# Edits to a minibinder against the copper chaperone PCu(A)C

The target was the copper chaperone PCu(A)C from Iamia.

Target sequence: MRTTVVPAVVGLVLLASTGCGEGSAADGPARAEIVDAFTTEATTALAVYLDLDNDGGDDRIVGADLVGDSAGLAAEVTLHETAERDGLSIMEPADAIDIAGGTENALAPADAHIMLERLTRKVTTDDVVSLRLDLDRAEDMTIEVRVVTADEAVGLLTEEER

Starting binder: MLKKYRVIDPMTGTEVEFYVDENGNSLPSDYADVIVTAKEKSDNVFIANFEDKDGASVVYPVKAKEVQ

All structures and outcomes below were computed rather than measured, and real binding may differ.

## 1. Val62Ile

With Val62Ile, predicted association with the target seemed to hold. Both side chains rested against target Ser89 from the binder's fifth strand, so the extra carbon found no new partner. The starting design remained the template.

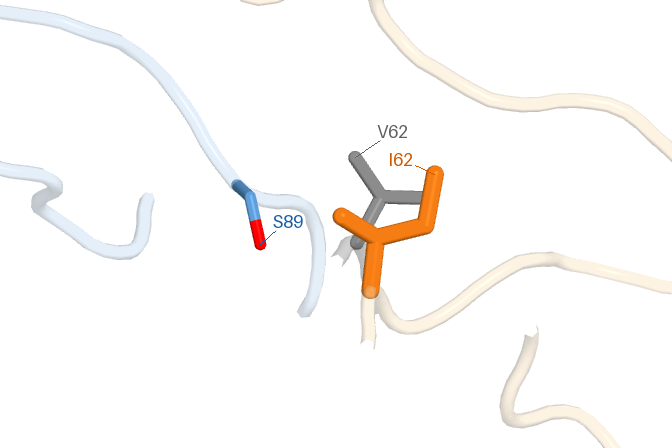
Val62Ile beside target Ser89, with the old side chain gray, the new one orange and target residues blue. Throughout, dashed lines are the polar contacts of just the one model drawn; the description keeps to bonds found in a majority of the models.

## 2. Arg6Ile, Asp54Tyr and Ser57Tyr

When Arg6Ile, Asp54Tyr and Ser57Tyr were applied, predicted binding stayed flat. Binder positions 6 and 54 remained peripheral. Tyr57 lost the serine's hydrogen bond to target Thr40 and its backbone pairing with Ala45. New contacts, including binder Met11 against target Met115, may have compensated. The edits were not kept.

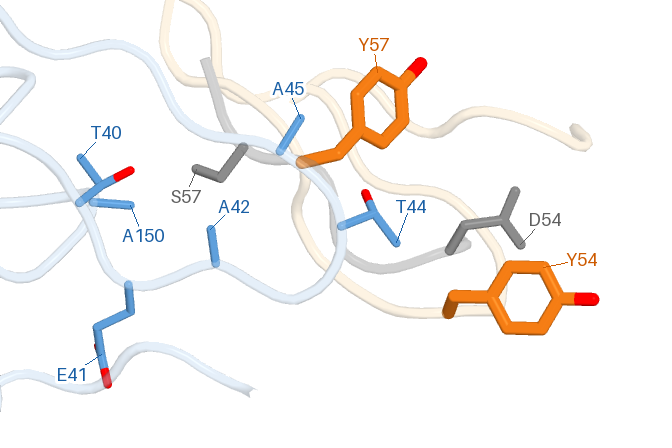
Ser57Tyr and Asp54Tyr near target Thr40, Thr44 and Ala45.

## 3. Ile47Met, Gly55Tyr and Lys65Tyr

The predicted outcome for Ile47Met, Gly55Tyr and Lys65Tyr, relative to the template, was a loss. In the template, Ile47 lay against the target's helical Val154, Leu157 and Thr158, Gly55 paired with the backbone of Thr43 and Thr44, and Lys65 hydrogen-bonded to the Asp86 backbone. The mutant could not be placed reliably, leaving the cause unresolved.

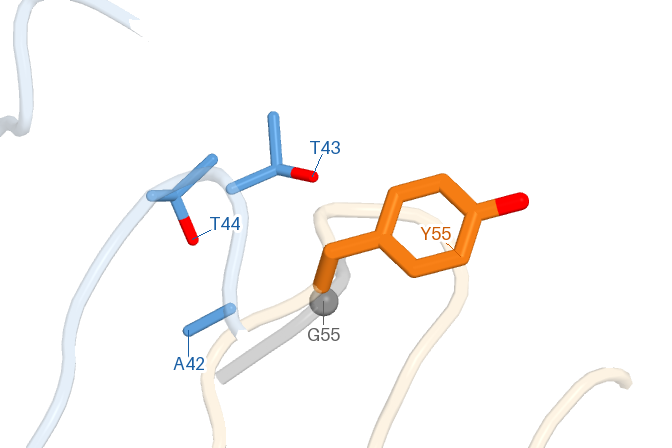
Gly55Tyr near target Ala42, Thr43 and Thr44.

## 4. Pro10Phe

Pro10Phe yielded a binder predicted to match the template. The aromatic ring extended this loop position's contact from target Met91 to Ile90, but binder Asn49 parted from target Ala150. The proline was retained.

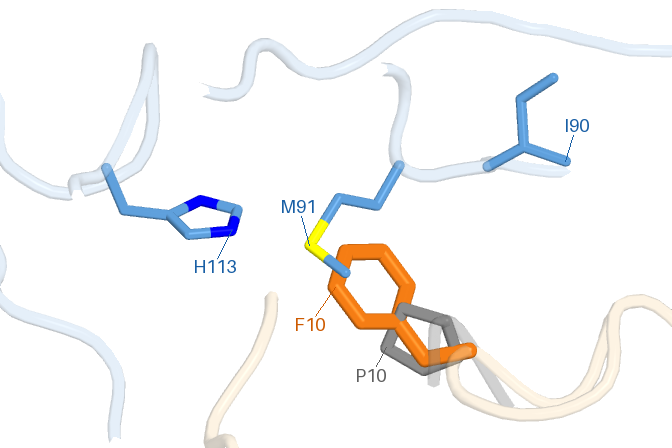
Pro10Phe near target Ile90, Met91 and His113.

## 5. Ile8Arg, Lys39Arg and Glu40Pro

Predicted binding by the Ile8Arg, Lys39Arg and Glu40Pro mutant resembled that of the template. On the first strand, Arg8 preserved contact with target Leu88 and Ile90 and added hydrogen bonds to the backbone of Arg85 and Leu88. Binder position 39 traded target Thr158 for Val154, while position 40 stayed marginal. No edit was carried forward.

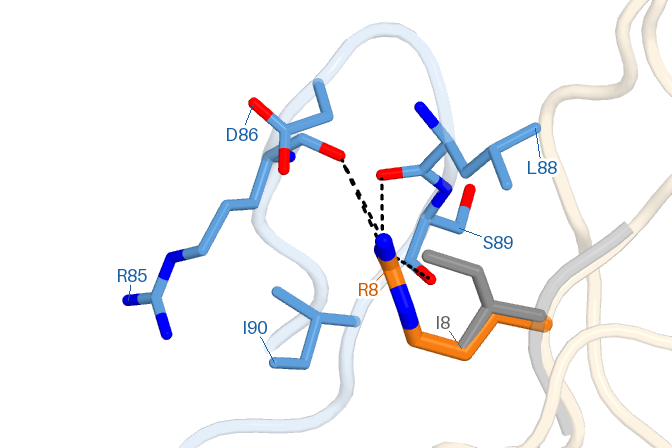
Ile8Arg beside target Arg85, Leu88 and Ile90.

## 6. Ile8Met, Asn49Ile and Lys63Ala

Owing to Ile8Met, Asn49Ile and Lys63Ala, the modelled complex weakened. Its arrangement was too uncertain to assign contacts. Alanine could not have preserved the salt bridge from binder Lys63 to target Glu84, a plausible cost, but the edits also altered residues that had touched target Leu88, Ile90 and Ala150.

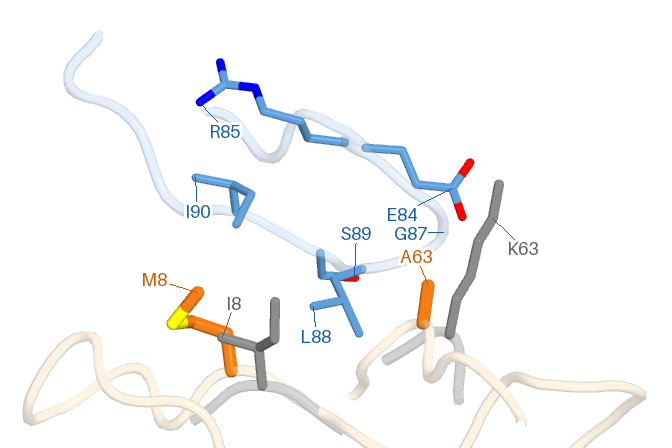
Lys63Ala and Ile8Met near target Glu84, Leu88 and Ile90.

## 7. Pro61Lys

With Pro61Lys, predicted association improved greatly. The proline had leaned on target Pro109 and Ala110, whereas Lys61 hydrogen-bonded through its backbone to Ser89. Proline lacks an amide hydrogen and fits poorly within strands, so its removal may have mattered more than the added charge. Binder Thr37 also reached target Ala150 and Asp151, although some nonpolar contacts lapsed elsewhere. This mutant became the template.

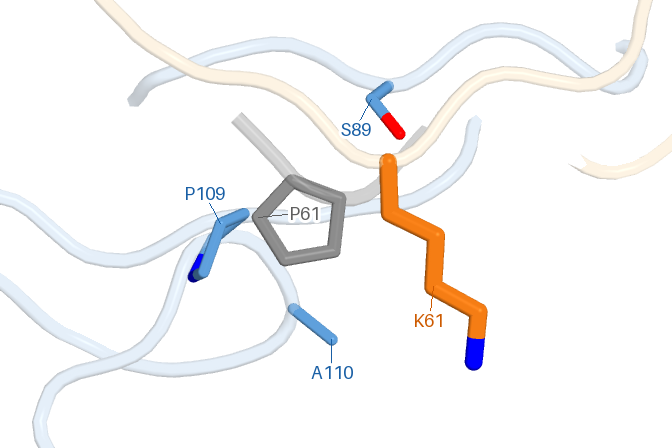
Pro61Lys among target Ser89, Pro109 and Ala110.

## 8. Ile8Arg, Asn49Ala and Asp54Asn

When Ile8Arg, Asn49Ala and Asp54Asn were applied, predicted binding went down. Arg8 only grazed target Leu88, without the hydrogen bonds seen in mutant 5. Ala49 still touched target Ala150, and Asn54 retained the template's backbone bond to Thr44. Poorer contact with Leu88 may have contributed, but no edit was isolated.

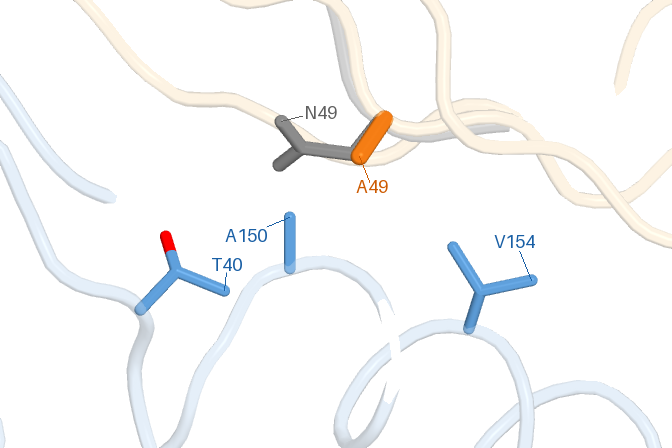
Asn49Ala near target Thr40, Ala150 and Val154.

## 9. Ile8Gln, Asn49Tyr and Asp54His

The predicted outcome for Ile8Gln, Asn49Tyr and Asp54His was a loss against the template. Gln8 stayed on target Leu88, His54 kept the bond to Thr44, and Tyr49 reached Thr40 as well as Ala150. These contacts did not explain the decline. As in mutant 8, the binder had given up a hydrophobic residue at position 8 and a negative charge at position 54.

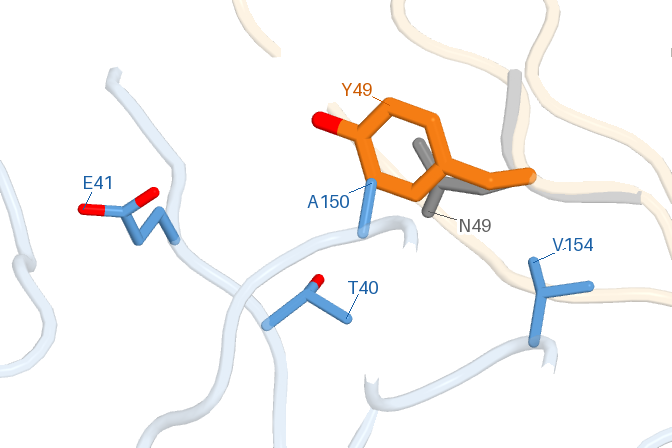
Asn49Tyr near target Thr40, Glu41 and Ala150.

## 10. Tyr60Phe

Tyr60Phe yielded a binder predicted to be looser than the template. Without its hydroxyl, this fifth-strand ring touched target Ala47, Pro109 and His113 in addition to Met91. The wider contact left the loss unexplained, and the tyrosine was retained.

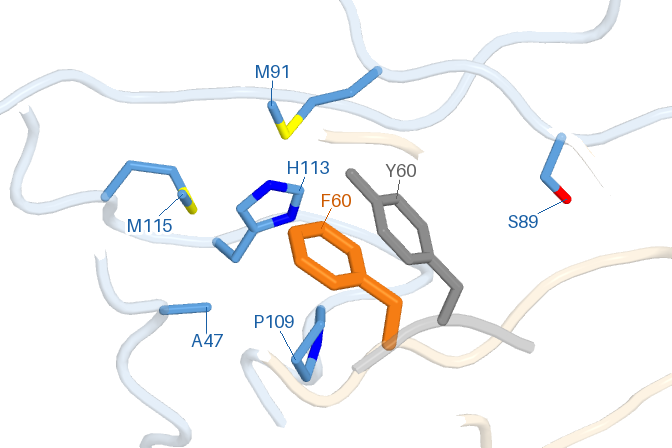
Tyr60Phe among target Ala47, Met91, Pro109 and His113.

## 11. Ala38Glu, Lys39Arg and Val58Ile

Predicted binding by the Ala38Glu, Lys39Arg and Val58Ile mutant trailed far behind that of the template. Ile58 added target Ala47 to its Met115 contact, but the binder shifted. Neither Glu38 nor Arg39 engaged the target steadily, and the former lysine's contact with Thr158 and salt bridge to Glu159 disappeared. A carboxylate near hydrophobic target Val154 may have been unfavorable, although the edits were not separated.

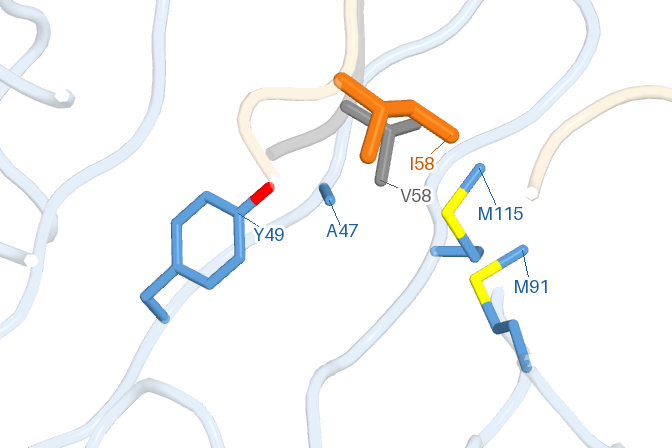
Val58Ile near target Ala47, Tyr49 and Met115.

## 12. Thr37Tyr, Tyr60Val and Lys61Asn

Owing to Thr37Tyr, Tyr60Val and Lys61Asn, the modelled complex weakened sharply. Tyr37 lost target Ala150 and Asp151, the smaller Val60 touched His113 instead of Met91, and Asn61 lacked the backbone bond to Ser89. Because asparagine also has an amide hydrogen, merely avoiding proline evidently did not guarantee that bond.

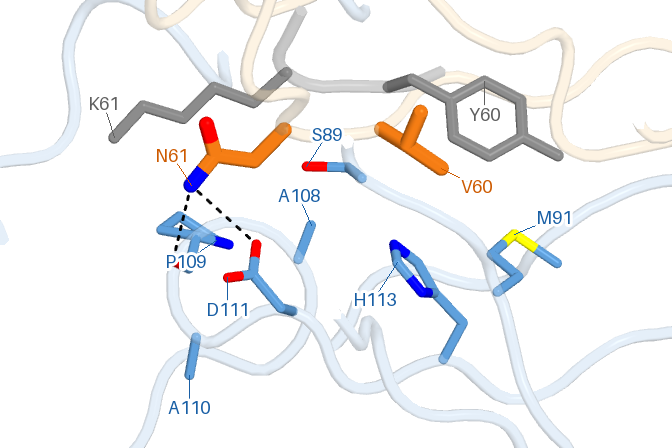
Lys61Asn and Tyr60Val near target Ser89, Met91 and His113.

## 13. Ala38Glu, Lys39Tyr and Tyr60Phe

With Ala38Glu, Lys39Tyr and Tyr60Phe, predicted association deteriorated severely. Phe60 met target Thr82, Ile90, Met91 and His113, but the binder moved, its positions 38 and 39 disengaged, and the salt bridge to target Glu159 was lost. The parallel with mutant 11 suggested that introducing Glu38, removing Lys39, or both, unsettled the third strand's hold on the target helix.

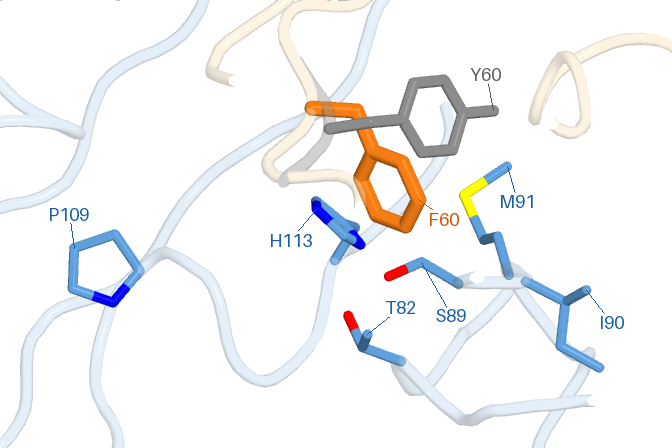
Tyr60Phe near target Thr82, Ile90, Met91 and His113.

## 14. Ser42Glu, Val58Gly and Tyr60Phe

When Ser42Glu, Val58Gly and Tyr60Phe were applied, predicted binding went up substantially. Binder position 42 had no stable partner before or after. Gly58 gave up the valine's contact with target Met115, which binder Met11 now touched, and Phe60 lay against target Ala47, Met91 and His113. Binder Arg6 and Ile8 gained target Leu88 and Ile90, respectively, while binder Val59 left target Tyr49.

Since Tyr60Phe alone had been unfavorable, the gain depended on one or both accompanying edits. Removing the side chain at position 58 may have let the neighboring ring settle better. All three edits entered the template.

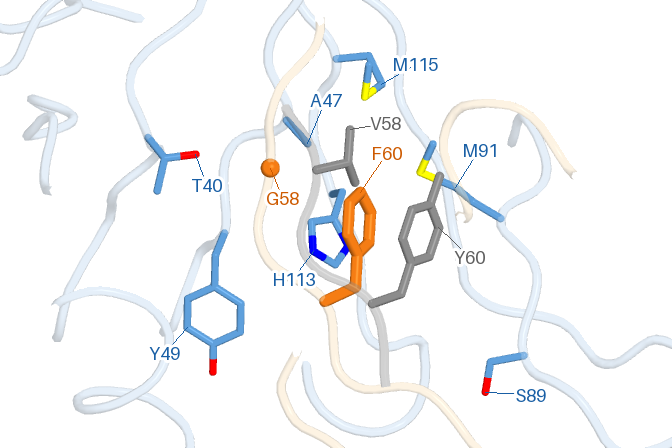
Tyr60Phe and Val58Gly near target Ala47, Met91, His113 and Met115.

## 15. Gly55Phe

The predicted outcome for Gly55Phe was a large loss against the template. Phe55 touched target Thr43 and kept its backbone pairing there, but the hydrogen bonds to Thr44 vanished, as did the distant bond from binder Gly13 to target Arg85. Glycine's small size and flexibility probably permitted close pairing with this loop, consistent with the decline of mutant 3, which carried Tyr55.

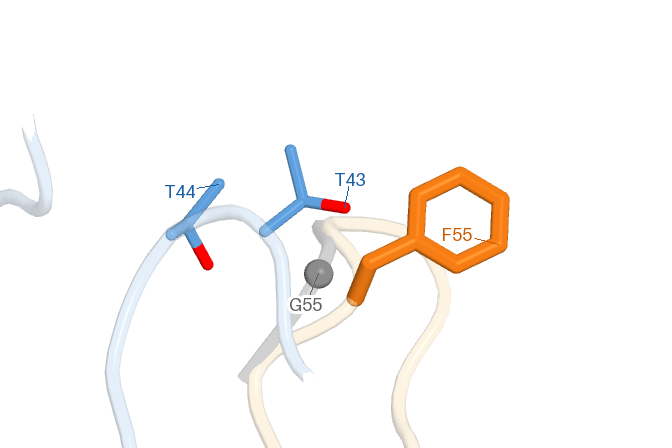
Gly55Phe beside target Thr43 and Thr44.

## 16. Ile8Leu, Lys61Arg and Val62Ile

Ile8Leu, Lys61Arg and Val62Ile yielded a binder predicted to be equivalent to the template. Leu8 kept target Leu88 and exchanged Ile90 for Arg85, while Ile62 stayed on Ser89. Lys61 only brushed target Ser89 and Asp111 in this template, whereas Arg61 formed salt bridges with Asp111 and Glu161. The mutant gained no net benefit, perhaps because exposed ion pairs compete with water, and was not adopted.

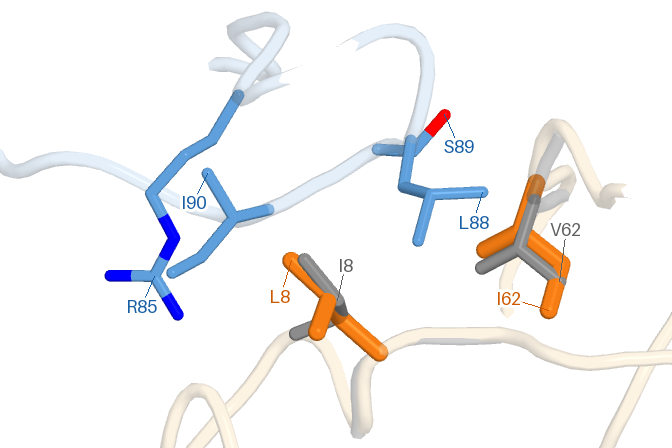
Ile8Leu and Val62Ile near target Arg85, Leu88, Ser89 and Ile90.

## 17. Lys63Arg

Predicted binding by the Lys63Arg mutant resembled that of the template. Arginine preserved the salt bridge to target Glu84 and the backbone bond to Ser89, and also touched Gly87, while contacts with Leu88 and Arg85 lapsed elsewhere. Either positive side chain appeared adequate, and the lysine was kept.

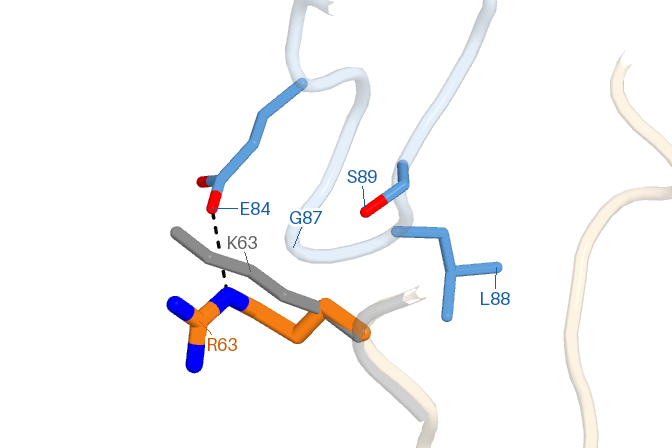
Lys63Arg near target Glu84, Gly87 and Ser89.

## Final design and target preferences

The best design was mutant 14, carrying Ser42Glu, Val58Gly, Tyr60Phe and Pro61Lys. It was predicted to bind far better than the starting design, with a confidently modelled interface.

Final binder: MLKKYRVIDPMTGTEVEFYVDENGNSLPSDYADVIVTAKEKEDNVFIANFEDKDGASGVFKVKAKEVQ

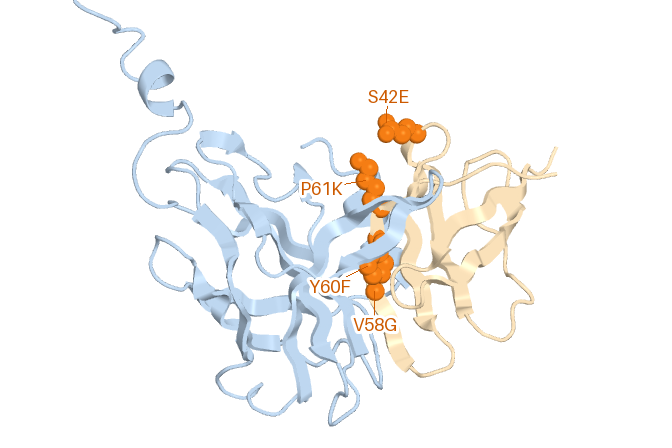
The final complex, with the target pale blue, the binder pale orange and side chains that differ from the start as orange spheres.

The predictions favored a binder whose fifth strand hydrogen-bonded along the target, from Thr43, Thr44, Ala45 and Ala47 to His113 and Ser89. On that strand they favored glycine at position 55, lysine over proline at 61, and a positive side chain at 63 facing target Glu84. Phe60 against target Met91 and His113 was favored only in the company of Gly58 and Glu42.

On either side, the favored design placed hydrophobic Ile8 against target Leu88 and Ile90, and Thr37, Lys39, Ile47 and Val59 along the target helix from Ala150 to Thr158. The predictions argued against bulk at binder position 55, against Glu38 combined with replacement of Lys39, and against changing positions 37, 60 and 61 together to Tyr, Val and Asn. Added contacts alone were a poor guide to predicted binding.